The target is a bacterial ribonuclease HII.

Target sequence: MNPLYEFDSVFLKNSERIIGVDEAGRGSLAGPVVIAAVILDFKNPIEGINDSKKLTPIKREKLFEQIIQSAIAYKIVEVDVNYIDKYNILQATLKGMFESASAISQPFDLCLIDGNKVPDGLFCPGKSIIHGDTLSASIAAASILAKVYRDRLMRTLDKFYPLYGFAKHKGYGTAQHLTALKLYGPCSIHRKTFSPVSEMMESLIK

Starting nanobody, numbered sequentially along its chain: DVQLVESGGGLVQPGGSLRLSCAASESIDWHVQFAWYRQGPGEQRELVAVIIFGFKAIYADSVKGRFTISRDNAKNMVYLLMSNLRPEDTAVYYCNRDDDDPWGQGTQVTVSS

Predicted complex (target, then binder):
């Protein structure tokens, strides 16, 4: 028995259907935060659902396809840099968690959410699970969807903004990215309120 | 191995619309990405639109709100619906799965009054 499915089975004693929610890209200097919500079919478990950190990129993409094809329901939501800059990353993430869960039309009666915060306004109970992607099959599946989707989005954005290395670093603050920011300045998909981008924006205002 | 053939170009007035087609020679998995590029007179080829995962579209800033990329898996077709066309959209348009794929002949779009 896969331990991640066993973890979720505890909640299925009192809930008919559970949804897992997770995000990708919260710490990135560029691009949207991506949130995914997934209702797995516990009668037909997906082989290889595991802690995303233990998956190779190729295996993660194969699991993405399997989840898309066999989950009872899923939804992927982007919250863009304009929203992140206007409010902040926590509010953007909570917005995406609410929107992704709310957009699923299939019934569910418990939300398992990665992290320590549950968005306001859910129509069923939410339970935050710290490191939930290592514990819950539903959260792990959501984490795979969000990660693979965002990685492909950032590789595609690299073609539109080729000076920064987005295909490799996915917008995170690597040495390559910070060097490119110093040489070329931020582009339109940079999170202008995140350090060190914010300090660069303050210098340009003078 | 997979052949991609562009069609649907022509002469159109400013403000007009055209739909370009890209026919694939064989069935393509839904997760394969497709892109439209264009090359105007004396210009370098530029990326116009990409569709990933069969549903997520990303556009160059110059065409956002006017162009729509879409895909029909049953027909092995990718489309570019162009509306509110401007003279600066005049170019040869190419479809491609990857920047490294061989380029086809493309299809000419001319926007002129």

All structures and binding effects here are computed estimates that await experimental confirmation.

## Variant 1: position 33

Problem: Does Q33→E, in the binder's CDR1, strengthen predicted binding?

Solution: Yes, predicted binding strengthens. Q33 only grazes the target's R152, T156 and K159, whereas E33 forms a salt bridge with K159. Glutamate is nearly the same size as glutamine, so the likely benefit is a negative charge facing a basic stretch of target helix. This variant becomes the incumbent, the best design so far and the base for further mutations.

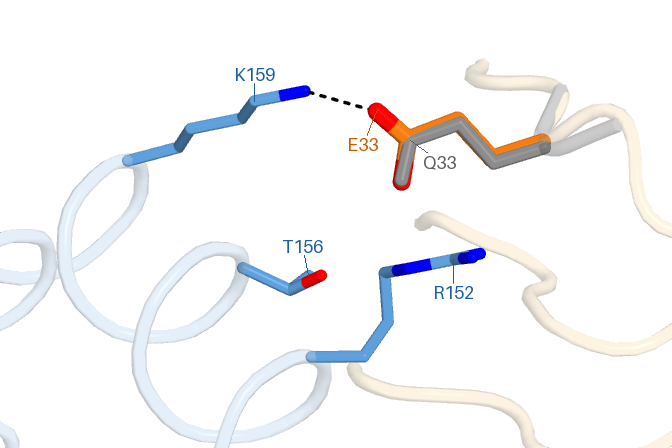
Q33→E beside target R152, T156 and K159, with the old side chain gray, the new one orange and target residues blue. Each close-up shows one of several predicted models, with close polar atoms joined by dashes; some don't hold up in repeat predictions, and the text doesn't count them.

## Variant 2: positions 33 and 52

Problem: Does E33→Y/I52→L leave predicted binding unchanged?

Solution: No, it falls sharply. In the incumbent, E33 pairs with target K159 and I52, in CDR2, rests against target R152. The variant cannot be placed reliably on the target, so there are no new contacts to read. Removing the charge is a plausible cause, but the leucine may also contribute.

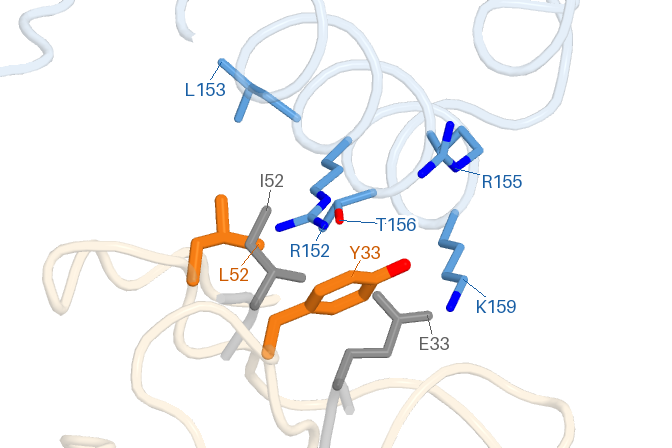
E33→Y/I52→L with target R152, L153, R155, T156 and K159.

## Variant 3: positions 52 and 58

Problem: Does I52→R/I58→V leave binding intact in the model?

Solution: No, modelled binding is badly impaired. R52 brings a positive charge close to target R152, where isoleucine offered a nonpolar surface. The shorter V58 keeps target T156 and F160 but no longer reaches L153. Binder F53 also loses target F64, Y149 and R152. Charge repulsion and thinner packing could both outweigh the few contacts gained elsewhere.

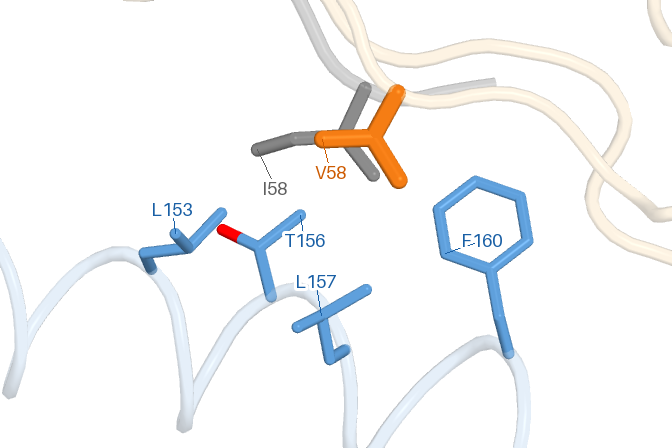
The I58→V mutation with target L153, T156, L157 and F160.

## Variant 4: positions 50 and 58

Problem: Is V50→T/I58→F expected to strengthen binding?

Solution: No, expected binding is much weaker. T50 touches target T156 and F160 as valine did, and F58 adds target L157 to the contacts of isoleucine. However, binder I52 leaves target R152, and binder F55 and K56 leave Y149. The larger ring may displace CDR2, or the hydroxyl may sit poorly beside F160.

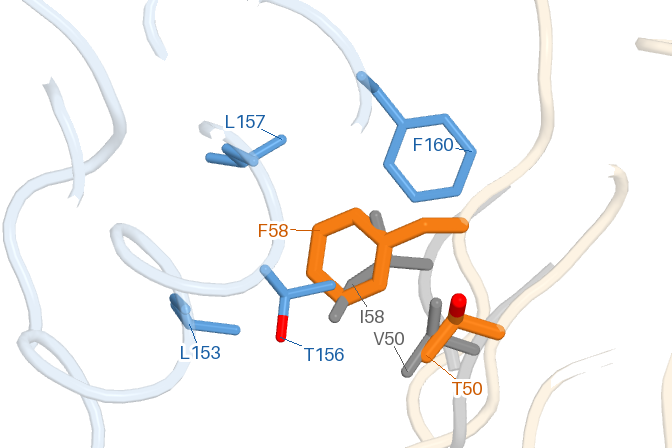
V50→T/I58→F with target L153, T156, L157 and F160.

## Variant 5: positions 53 and 59

Problem: Does F53→K/Y59→F leave computed binding as it is?

Solution: No, it drops steeply. In the incumbent, F53 lies against target F64, Y149 and R152, while Y59 merely brushes target F160. The variant yields no trustworthy bound structure. A lysine among aromatic rings and near an arginine is the likelier culprit, although neither mutation is tested alone.

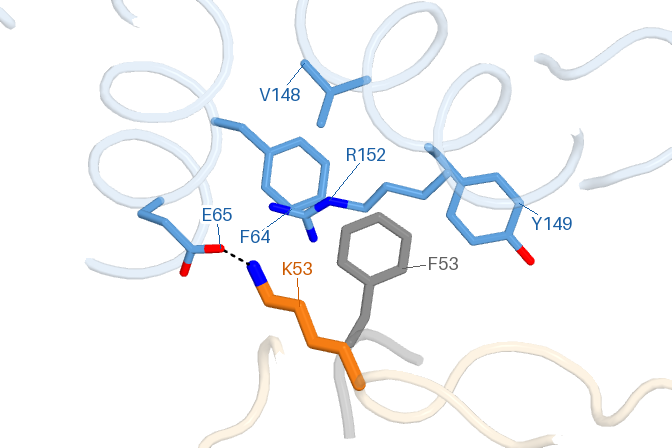
The F53→K mutation with target F64, E65, V148, Y149 and R152.

## Variant 6: positions 50 and 52

Problem: Does predicted binding survive V50→L/I52→Y?

Solution: No, it suffers heavily. V50 normally meets target T156 and F160, and I52 meets R152. Both replacements are larger, and the model finds no convincing way to dock the variant. Crowding against the target helix is possible, but there are no contacts to confirm it.

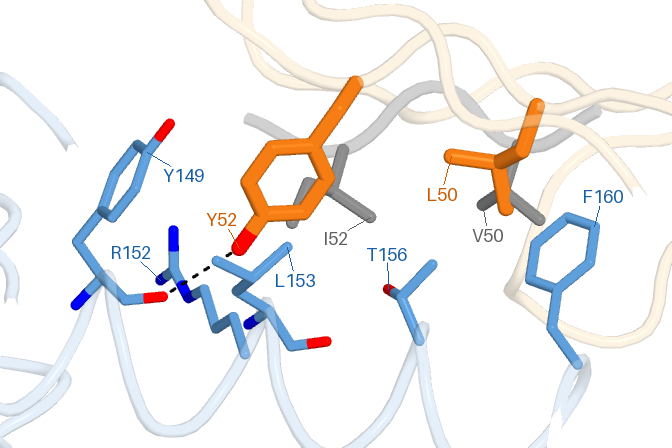
V50→L/I52→Y with target Y149, R152, L153, T156 and F160.

## Variant 7: positions 53 and 56

Problem: Does F53→M/K56→S strengthen binding in the model?

Solution: No, modelled binding gets far weaker. M53 keeps the phenylalanine's contacts with target F64 and Y149 but loses R152, as does binder I52. S56 replaces the lysine's salt bridge to target E78 with a hydrogen bond and gives up its contact with Y149. Together these losses may loosen CDR2, despite new contacts elsewhere.

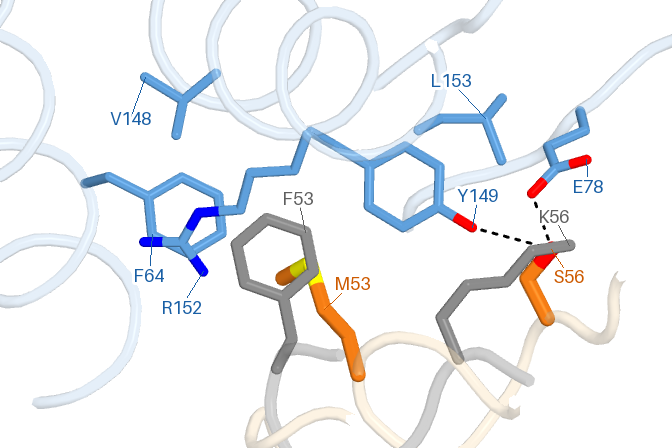
F53→M/K56→S with target F64, E78, V148, Y149, R152 and L153.

## Variant 8: positions 52 and 54

Problem: Is binding expected to stay the same with I52→M/G54→T?

Solution: No, expected binding goes up. Where isoleucine touched only target R152, the flexible M52 also reaches Y149 and L153. G54 had no stable contact, but T54 both leans on Y149 and hydrogen bonds to it. Binder H31 gains a backbone hydrogen bond to R152.

There are costs: binder E33 loses its bridge to target K159, and binder D29 approaches the similarly charged target E65. Fuller coverage of Y149 plausibly outweighs them. Both mutations enter the incumbent.

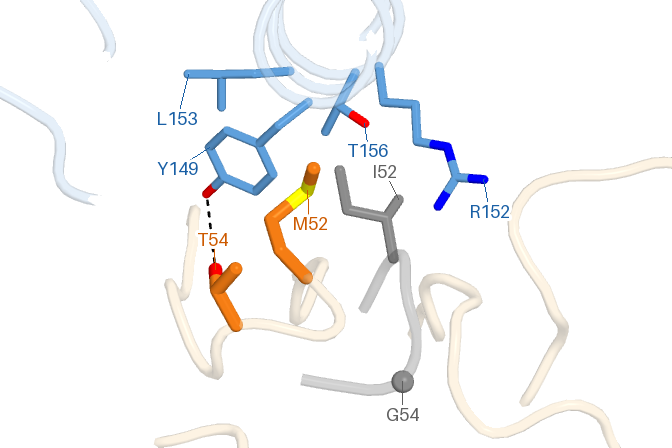
I52→M/G54→T with target Y149, R152, L153 and T156.

## Variant 9: positions 56 and 98

Problem: Does K56→H/D98→I leave predicted binding intact?

Solution: Yes, and the prediction improves. H56 stays against target E78, with a hydrogen bond in place of the salt bridge. In CDR3, D98 had a hydrogen bond to target T156 and a salt bridge to K159, and I98 makes nonpolar contact with both. Exposed ion pairs often contribute little because water competes for them, which may explain why two can be spared. The pair is carried forward, with the credit undivided.

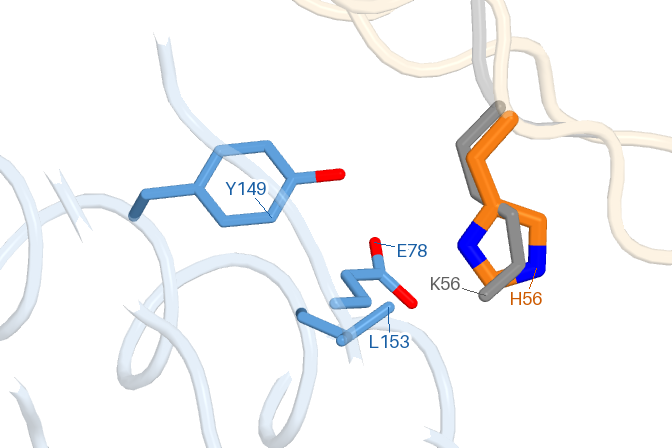
The K56→H mutation with target E78, Y149 and L153.

## Variant 10: position 53

Problem: Does F53→N strengthen computed binding?

Solution: No, computed binding is far weaker. The phenylalanine sits among target F64, I76 and Y149, whereas asparagine only skims R152. Binder M52 also loses Y149, and binder H31 loses target I68 and R152. This single mutation accounts for the drop, probably because the polar amide abandons a largely nonpolar patch that nothing else fills.

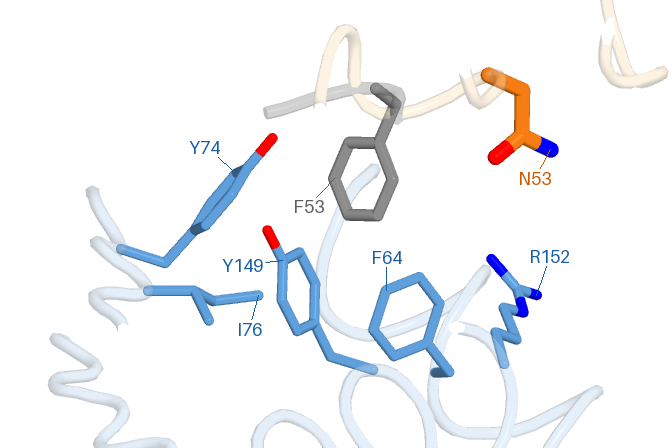
F53→N with target F64, Y74, I76, Y149 and R152.

## Variant 11: positions 29 and 98

Problem: Does D29→L/I98→V leave modelled binding unchanged?

Solution: Yes, it stays about the same. L29 removes the negative charge near target E65 but finds no lasting contact of its own. V98 retains target K159 and loses T156. A small relief and a small loss may cancel, or both may matter little. The incumbent keeps D29 and I98.

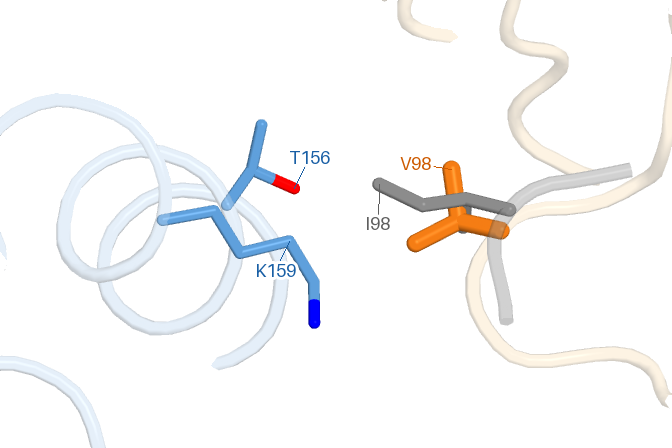
The I98→V mutation with target T156 and K159.

## Variant 12: positions 29 and 50

Problem: Is D29→S/V50→I predicted to preserve binding?

Solution: No, predicted binding is impaired. S29 removes the like charge and only lightly meets target E65, while I50 keeps the valine's partners, target T156 and F160. Elsewhere, binder F53 loses target I76, binder A60 loses F160 and binder I98 loses T156. The extra carbon at position 50 may nudge the surfaces apart, though the serine cannot be cleared. The incumbent stands.

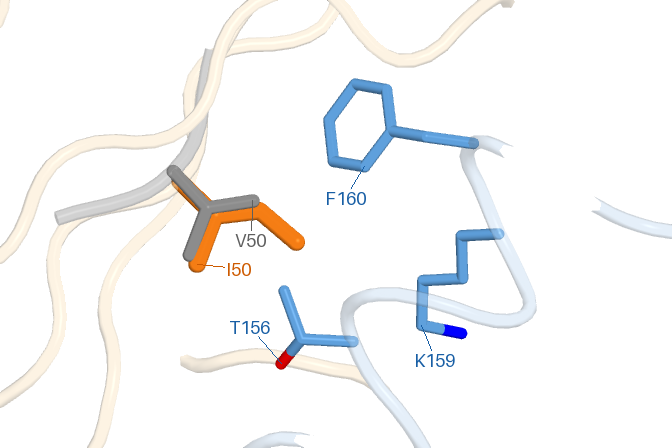
The V50→I mutation with target T156, K159 and F160.

## Variant 13: positions 29 and 53

Problem: Does D29→A/F53→T strengthen expected binding?

Solution: Yes, expected binding strengthens. A29 removes the charge near target E65 and just reaches I68. T53 keeps target Y149 but gives up F64 and I76. CDR1 meanwhile makes new contacts, with binder V32 against F64 and Y149 and binder W30 against target Q69.

Unlike with asparagine at position 53, the vacated F64 thus finds another partner, which may explain why the ring can go. Neither mutation is isolated, and both join the incumbent.

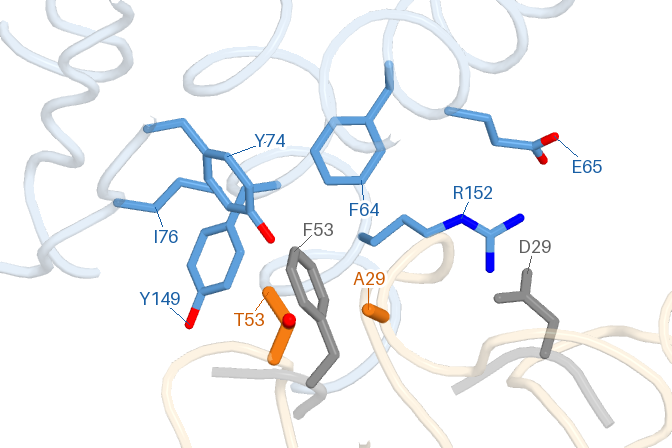
D29→A/F53→T with target F64, E65, Y74, I76, Y149 and R152.

## Variant 14: positions 32 and 52

Problem: Does V32→F/M52→V leave predicted binding where it is?

Solution: No, it goes down a long way. V32 nestles among target F64, Y149 and R152, and F32 keeps only the last two. M52 spans target Y149 and L153, whereas the short V52 hardly reaches Y149. Binder E33 also loses the salt bridge it has by now formed with R152. Either size change could be disrupting the fit.

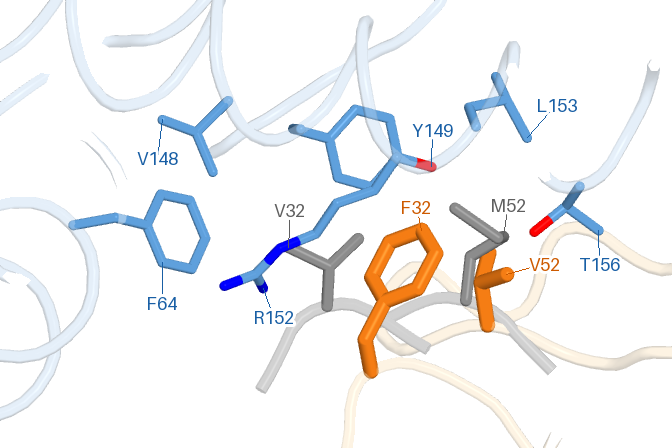
V32→F/M52→V with target F64, V148, Y149, R152, L153 and T156.

## Variant 15: position 32

Problem: Does V32→F alone leave computed binding intact?

Solution: No, computed binding is severely impaired even with M52 retained. F32 keeps target F64, Y149 and R152 and adds V148, while binder R97 loses contact with R152. These contacts do not readily explain the drop, though the ring may be too bulky for the site. This mutation suffices for a large loss, so the previous variant says little about M52→V itself.

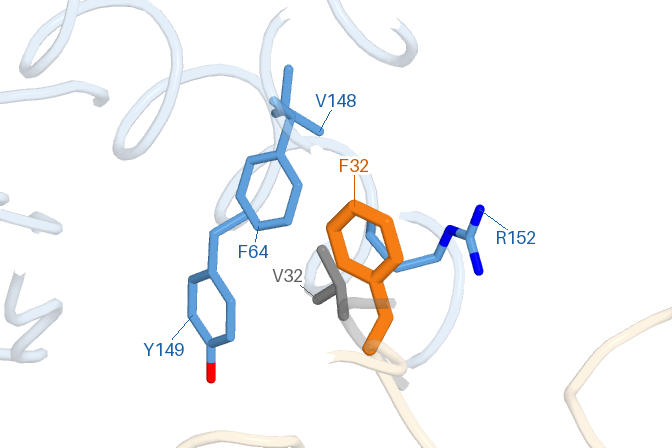
V32→F with target F64, V148, Y149 and R152.

## The final design

The best design is variant 13, which carries D29→A/Q33→E/I52→M/F53→T/G54→T/K56→H/D98→I. It is predicted to bind far better than the starting nanobody, and its interface is modelled with confidence.

Final sequence: DVQLVESGGGLVQPGGSLRLSCAASESIAWHVEFAWYRQGPGEQRELVAVIMTTFHAIYADSVKGRFTISRDNAKNMVYLLMSNLRPEDTAVYYCNRIDDDPWGQGTQVTVSS

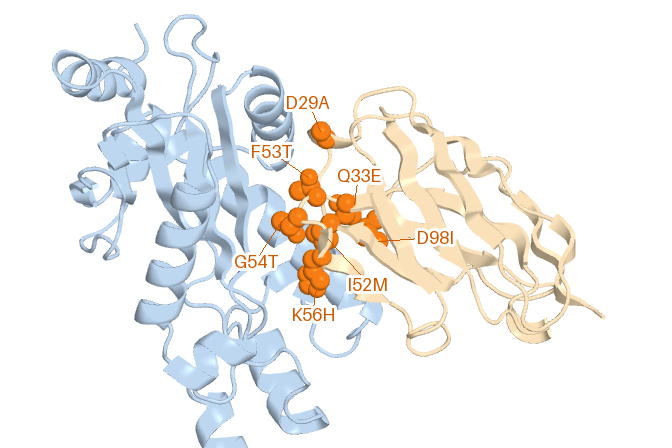
The final complex, with the target pale blue, the binder pale orange and side chains that differ from the start as orange spheres.

## What this target wants

The predictions favor close, moderately sized side chains around target Y149. Binder V32 links it with F64, flexible M52 links it with L153, T53 rests against it, and T54 supplies a hydrogen bond while also touching I76. At the edges, binder H56 hydrogen bonds to target E78 and binder W30 meets Q69.

Target F160 is covered by the binder's aliphatic L47, V50 and I58. Every variant altering position 50 or 58 fares worse, though always alongside another mutation.

The target's basic residues suit acidic partners, with binder E33 pairing with R152 and binder D99 with K159. Not every charge needs to be ideal: binder R97 remains near R152, and isoleucine replaces aspartate at binder position 98 in an improved variant.

The clearest things to avoid are phenylalanine at binder position 32 and asparagine at 53, each harmful alone in the model. Paired mutations also argue, less firmly, against positive charge at 52 or 53 and extra bulk at 50 or 58. Above all, the predictions favor a fit that suits the neighboring residues, since a larger side chain can touch more of the target and still make a worse design.